Engineer: The target is the Activator of Hsp90 ATPase homologue 1/2-like C-terminal domain-containing protein from Microbacteriaceae.

Target sequence: MTDDSLSLTVTSGTSVAAVWFALTDGRDGWWPELALEPEVGAAVRETWTEDGRERSADGHVTEAAPPNALGFVWQQATWPAPLHVRFVVEQAGGGSLVTVSEADFAQLPDGSVVRSAHEDGWAFHLTNLLAAASW

Starting nanobody, numbered sequentially: QGQLVESGGGLVQPGGSLRLSCADAGDLFSVATMAWYRQAPGKERELVARILALVTTHYADFVKGRFTISRDNAKSTLYLQMNSLKPEDTAMYYCARMDFTTMFSPPPTYWGQGTRVTVSA

Here is the predicted structure of the unmutated complex.
Amino acid sequence: MTDDSLSLTVTSGTSVAAVWFALTDGRDGWWPELALEPEVGAAVRETWTEDGRERSADGHVTEAAPPNALGFVWQQATWPAPLHVRFVVEQAGGGSLVTVSEADFAQLPDGSVVRSAHEDGWAFHLTNLLAAASW
Amino acid sequence: QGQLVESGGGLVQPGGSLRLSCADAGDLFSVATMAWYRQAPGKERELVARILALVTTHYADFVKGRFTISRDNAKSTLYLQMNSLKPEDTAMYYCARMDFTTMFSPPPTYWGQGTRVTVSA
């Protein structure tokens, strides 16, 4: 893997449509901290509390091609550049193949540290996505 | 309010093997990122290995294929198989659990009390 990006791919026994719903209209059920409407240009925001202060990462949707692709950018206010995220959902046998990728870590001062943390976080969130898709 | 309890440490000769276990009494073990860390006297705690919910594994460079991290979700137990042990592996070994809720917030890390591994001739 390059230092500039990460990519994780998982298989699911659920349909492309079920995964897409969980990723979009059903996302509040498993990832309510992320506000995202699947329309190009729509605002993207993840919020959390750190040391008693509310923090956010903000951006916008760059790609919305239901039921197969969702792309967006996001960044913390202090960062010099955003990260680019893309979900791809493809039919695979009787189920689906789900890939998340994130890029542009090299533009961040601590990009390799951020990339390592995000790899763990994406593995966690992908596991929850697949669980939600089977509801 | 999970509690992590390590076991399996002990005294072993160079070249020997040990299997460490970490029982997790907390909920949702199967989705947690789990890790082993170690701390030798006078040194900082360092990552040995971690295993993500999707069973992807990561190892510190010093492991060089000698250790294997695994998990058994049915038993809520994390393992570290340590082979070809060297005196420099002597340390207290800690189980760790990381609970994500967002992508940008540092996840809280929960630690066990540790199990001692001593490798001596």

Analyst: All structures and binding outcomes here are computed rather than measured.

Engineer: What does F to T at position 104, in the binder's CDR3, do?

Analyst: It is predicted to bind far worse. F104 nestles among the target's W48, A57, W74, Q76, W79 and H118, while its backbone hydrogen-bonds to E46. The variant cannot be placed reliably, but small, polar threonine probably suits this aromatic pocket poorly. The start remains the parent, our best design so far.

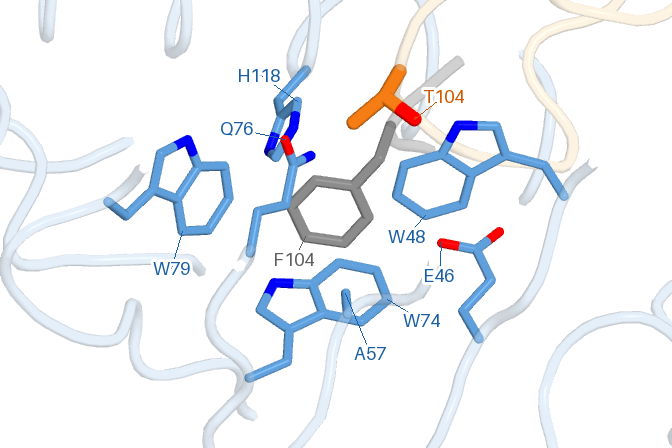
F to T at position 104, old side chain gray and new orange, with target residues including W48, W74 and W79 in blue. Only one of the repeated predictions is pictured each time, with dashes for its possible hydrogen bonds; the text follows the consensus of the predictions, so the two can differ.

Engineer: And L to N at position 52, in CDR2?

Analyst: This is predicted to bind far more tightly and becomes the parent. Both residues lie against the target's D120 and A123, but asparagine adds a hydrogen bond to D120, likely suiting the carboxylate better. The binder's T33 also gains contact with D120, while its A53 and L54 lose the target's T127, and L54 loses L126.

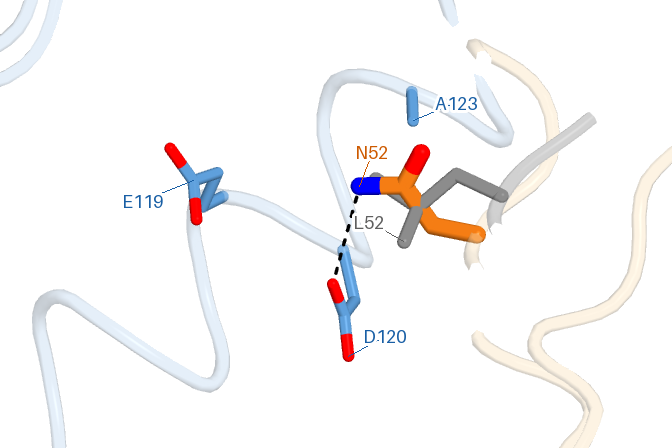
L to N at position 52, with target E119, D120 and A123.

Engineer: What about R to Q at position 50, A to L at position 53 and M to K at position 103 together?

Analyst: They are expected to hurt badly, and no dependable pose emerges. The parent's R50 forms a salt bridge with target D120, A53 touches target A123, and M103 sits among the target's W31, W74 and W122. Burying lysine's charge there could be costly, but no single mutation can be blamed.

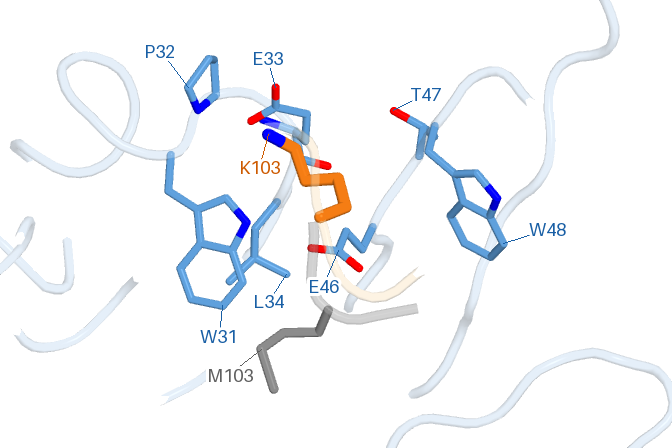
M to K at position 103, overlaid on the parent's pose, with target W31, E46 and W48.

Engineer: How does H to N at position 58 fare?

Analyst: Predicted binding is about the same, so the parent stays. This CDR2 histidine hydrogen-bonds to target E119, whereas asparagine makes no lasting contact, suggesting the bond is dispensable.

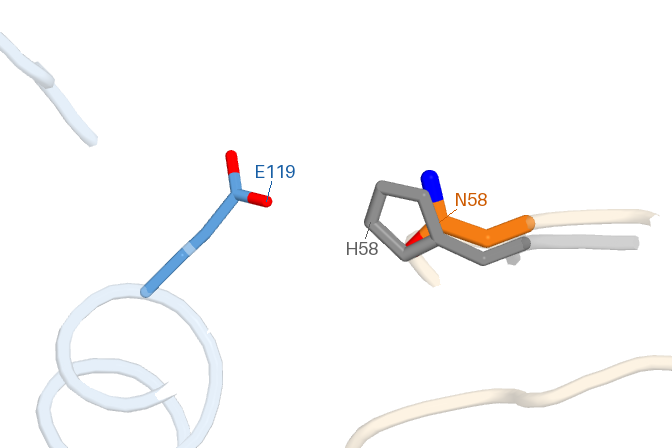
H to N at position 58, with target E119.

Engineer: And T to S at position 101, in CDR3?

Analyst: It is expected to make little difference and is not kept. Serine preserves the contact with target F124 and the backbone hydrogen bond to H125, so threonine's methyl group seems unimportant.

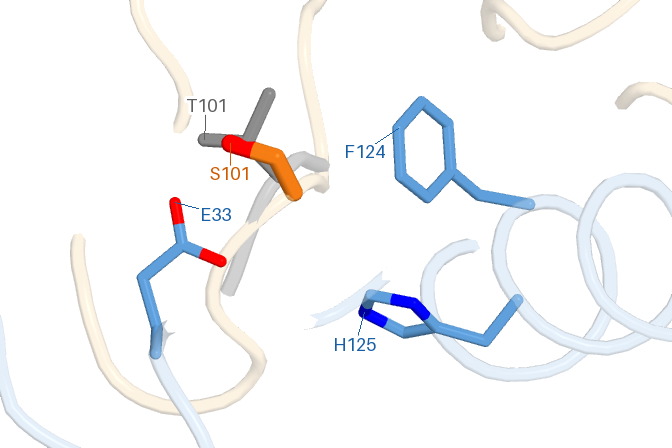
T to S at position 101, with target E33, F124 and H125.

Engineer: Suppose a step combines R to Y at position 50, N to R at position 52 and F to L at position 100?

Analyst: That variant is predicted to bind far more weakly, with no trustworthy pose. The parent's R50 and N52 both bond to target D120, and F100 rests on the same helix. Disrupting both polar partners of D120 is a plausible cause, though this step cannot separate the mutations.

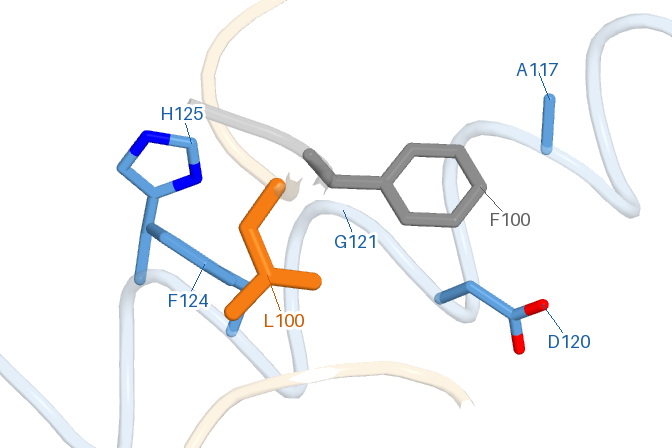
F to L at position 100, overlaid on the parent's pose, with target A117, D120, G121 and F124.

Engineer: What about R to Y at position 50 alone?

Analyst: It is predicted to bind worse. Tyrosine hydrogen-bonds to target D120 but gives up arginine's salt bridge there and its hydrogen bond to target S116. A positive charge appears valuable beside this acidic residue.

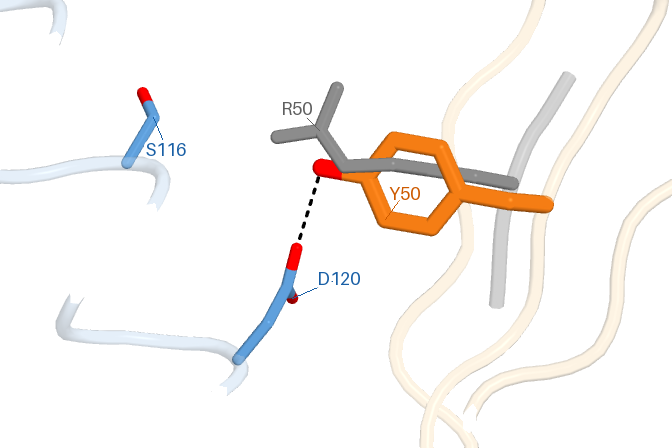
R to Y at position 50, with target S116 and D120.

Engineer: In CDR1, what does V to M at position 31 do?

Analyst: Predicted binding hardly moves, and valine stays. The longer methionine keeps the target's F124 and T127 and reaches N128, but the binder's F100 loses contact with F124, perhaps offsetting any gain.

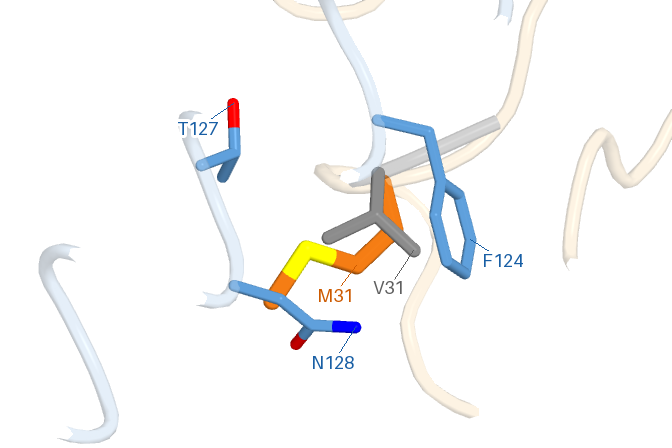
V to M at position 31, with target F124, T127 and N128.

Engineer: And T to H at position 33?

Analyst: That is expected to hurt greatly. Either residue touches target D120. The binder's M103 loses its backbone hydrogen bond to target H118, but that also happens with the harmless mutation at position 58. Histidine may crowd D120, though the contacts do not explain the drop.

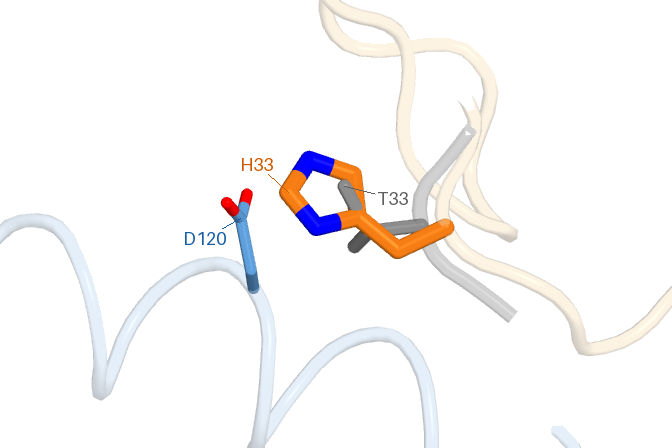
T to H at position 33, with target D120.

Engineer: Take S to G at position 30, L to I at position 54 and D to N at position 99.

Analyst: Together they leave predicted binding about level, and none is kept. Isoleucine meets the target's hydrophobic L8, V10 and A123 just as leucine does. Position 30 only grazes target T127 either way, and position 99 loses merely a faint contact with target F124.

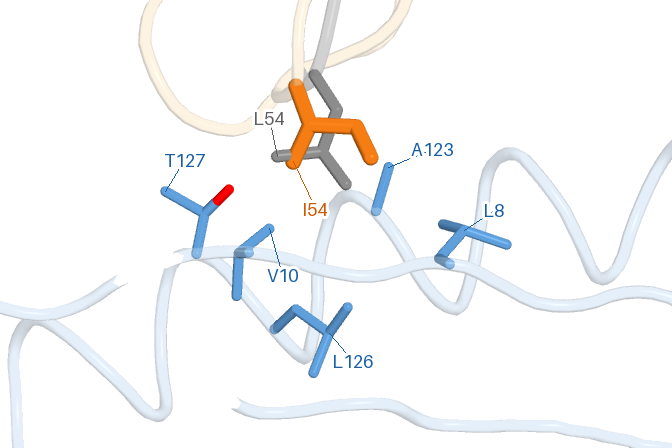
L to I at position 54, with target L8, V10 and A123.

Engineer: What happens with T to F at position 101?

Analyst: The variant is predicted to bind better and becomes the parent, carrying N52 and F101. It keeps the same contact with target F124 and backbone hydrogen bond to H125. With no new partner to explain the gain, better packing between aromatic rings is only an inference.

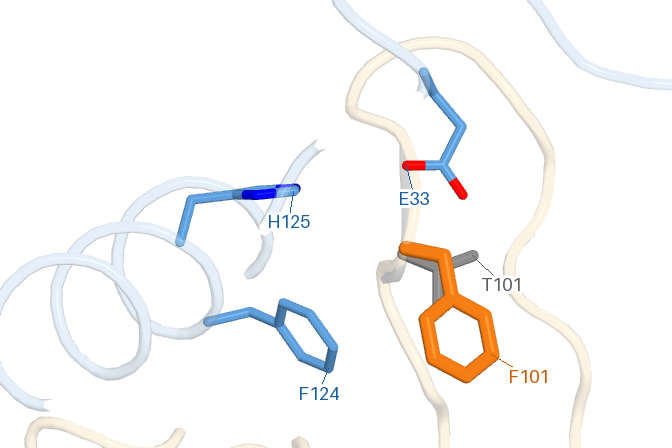
T to F at position 101, with target E33, F124 and H125.

Engineer: And A to S at position 32?

Analyst: No real change in binding is expected, so the parent stands. Both residues only brush target F124, apparently leaving the added hydroxyl little to do.

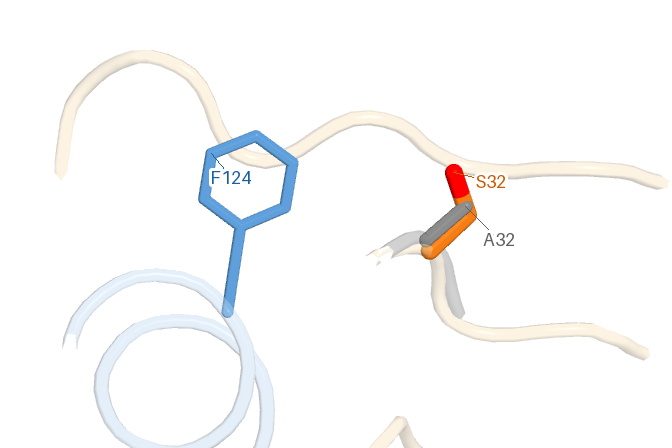
A to S at position 32, with target F124.

Engineer: What if A to S at position 32 comes with T to I at position 56 and S to G at position 105?

Analyst: The combination is expected to help, and all three join the parent. In CDR2, I56 rests against target E119, which threonine only skimmed. In CDR3, G105 largely lets go of target W48, while CDR1's S32 stays peripheral. Added packing or loop flexibility might contribute, but only the neutral mutation at position 32 has been isolated.

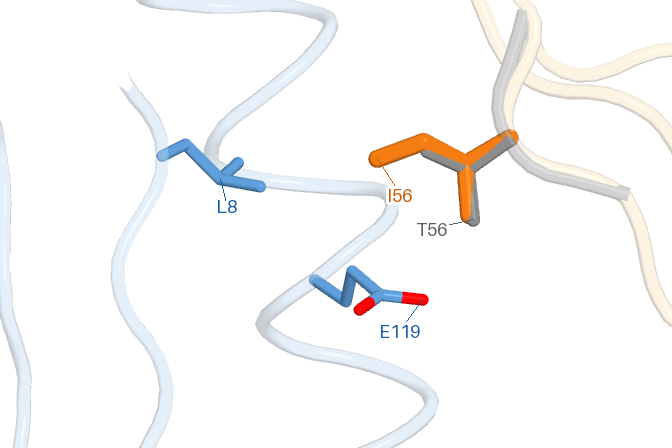
T to I at position 56, with target L8 and E119.

Engineer: How about M to I at position 34, V to R at position 55 and F to G at position 100?

Analyst: This is predicted to bind about as well as the parent, which stays. Positions 34 and 55 make no stable target contact before or after. F100 covers the target's A117, D120, G121 and F124, whereas glycine scarcely reaches F124 and H125. The contacts do not explain why losing the ring is tolerated, and the accompanying mutations could compensate.

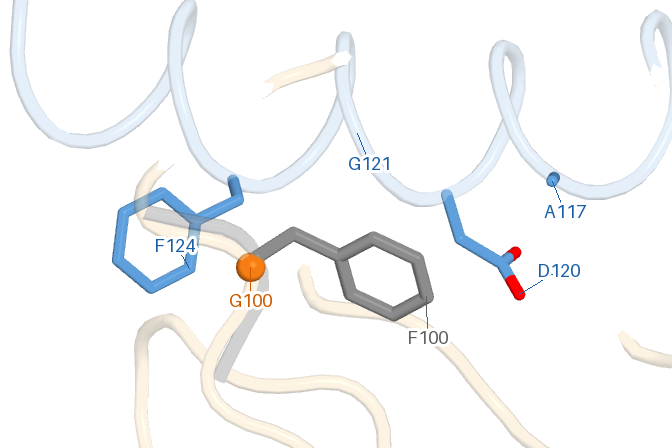
F to G at position 100, with target A117, D120, G121 and F124.

Engineer: What does V to L at position 31 do?

Analyst: It is expected to neither help nor hurt, so valine remains. Like methionine, leucine keeps the target's F124 and T127 and adds N128, suggesting that the extra reach is worth little.

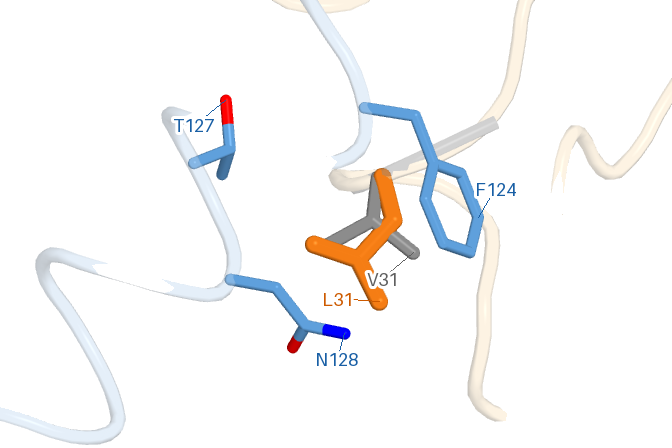
V to L at position 31, with target F124, T127 and N128.

Engineer: And F to V at position 104?

Analyst: Predicted binding is about unchanged, and the parent keeps phenylalanine. Valine loses target H118 but retains the rest of the pocket and the backbone bond to E46, while the binder's P106 gains target W48. Valine resembles threonine in shape, so threonine's penalty may reflect polarity more than size, although the two steps have different parents.

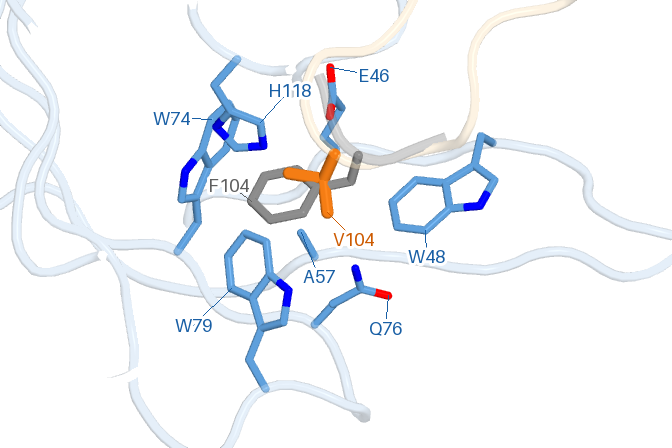
F to V at position 104, with target W48, W74, W79 and H118.

Engineer: What about A to W at position 53?

Analyst: It is predicted to bind far worse. Alanine touches target A123, while tryptophan also reaches V10 and T127 and hydrogen-bonds to T127 and the A123 backbone. However, the binder's N52, I56 and F100 lose their packing against target D120, E119 and F124, respectively. The bulky ring probably pushes the binder out of position along this helix.

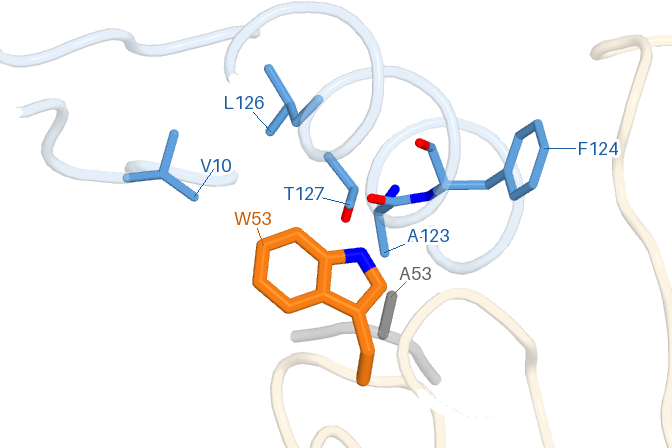
A to W at position 53, with target V10, A123 and T127.

Engineer: Which design comes out best overall?

Analyst: The one with A to S at position 32, L to N at position 52, T to I at position 56, T to F at position 101 and S to G at position 105. It is predicted to bind far better than the start, with a confidently modelled interface.

Its sequence: QGQLVESGGGLVQPGGSLRLSCADAGDLFSVSTMAWYRQAPGKERELVARINALVITHYADFVKGRFTISRDNAKSTLYLQMNSLKPEDTAMYYCARMDFFTMFGPPPTYWGQGTRVTVSA

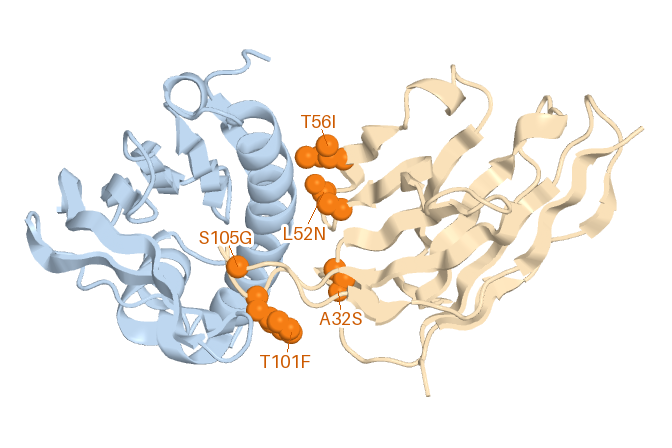
The final complex, with the target pale blue, the binder pale orange and side chains that differ from the start as orange spheres.

Engineer: So what does this target want from a binder?

Analyst: Around target D120, the predictions favor a positive arginine at binder position 50, a hydrogen-bonding asparagine at 52 and a compact threonine at 33. In the target's tryptophan-rich pocket, they favor hydrophobic residues whose backbones bond to E46: phenylalanine or valine at binder position 104 and probably methionine at 103, which is never varied alone. They also prefer phenylalanine at 101, beside target F124, and S32, I56 and G105 as a set. Positions 31 and 54 appear to accept similar hydrophobic side chains.

The predictions argue against tyrosine at 50, histidine at 33, bulk at 53, a small polar residue at 104 and, less certainly, charge at 103. Extra contacts are not expected to help if they displace those along the target's D120 helix.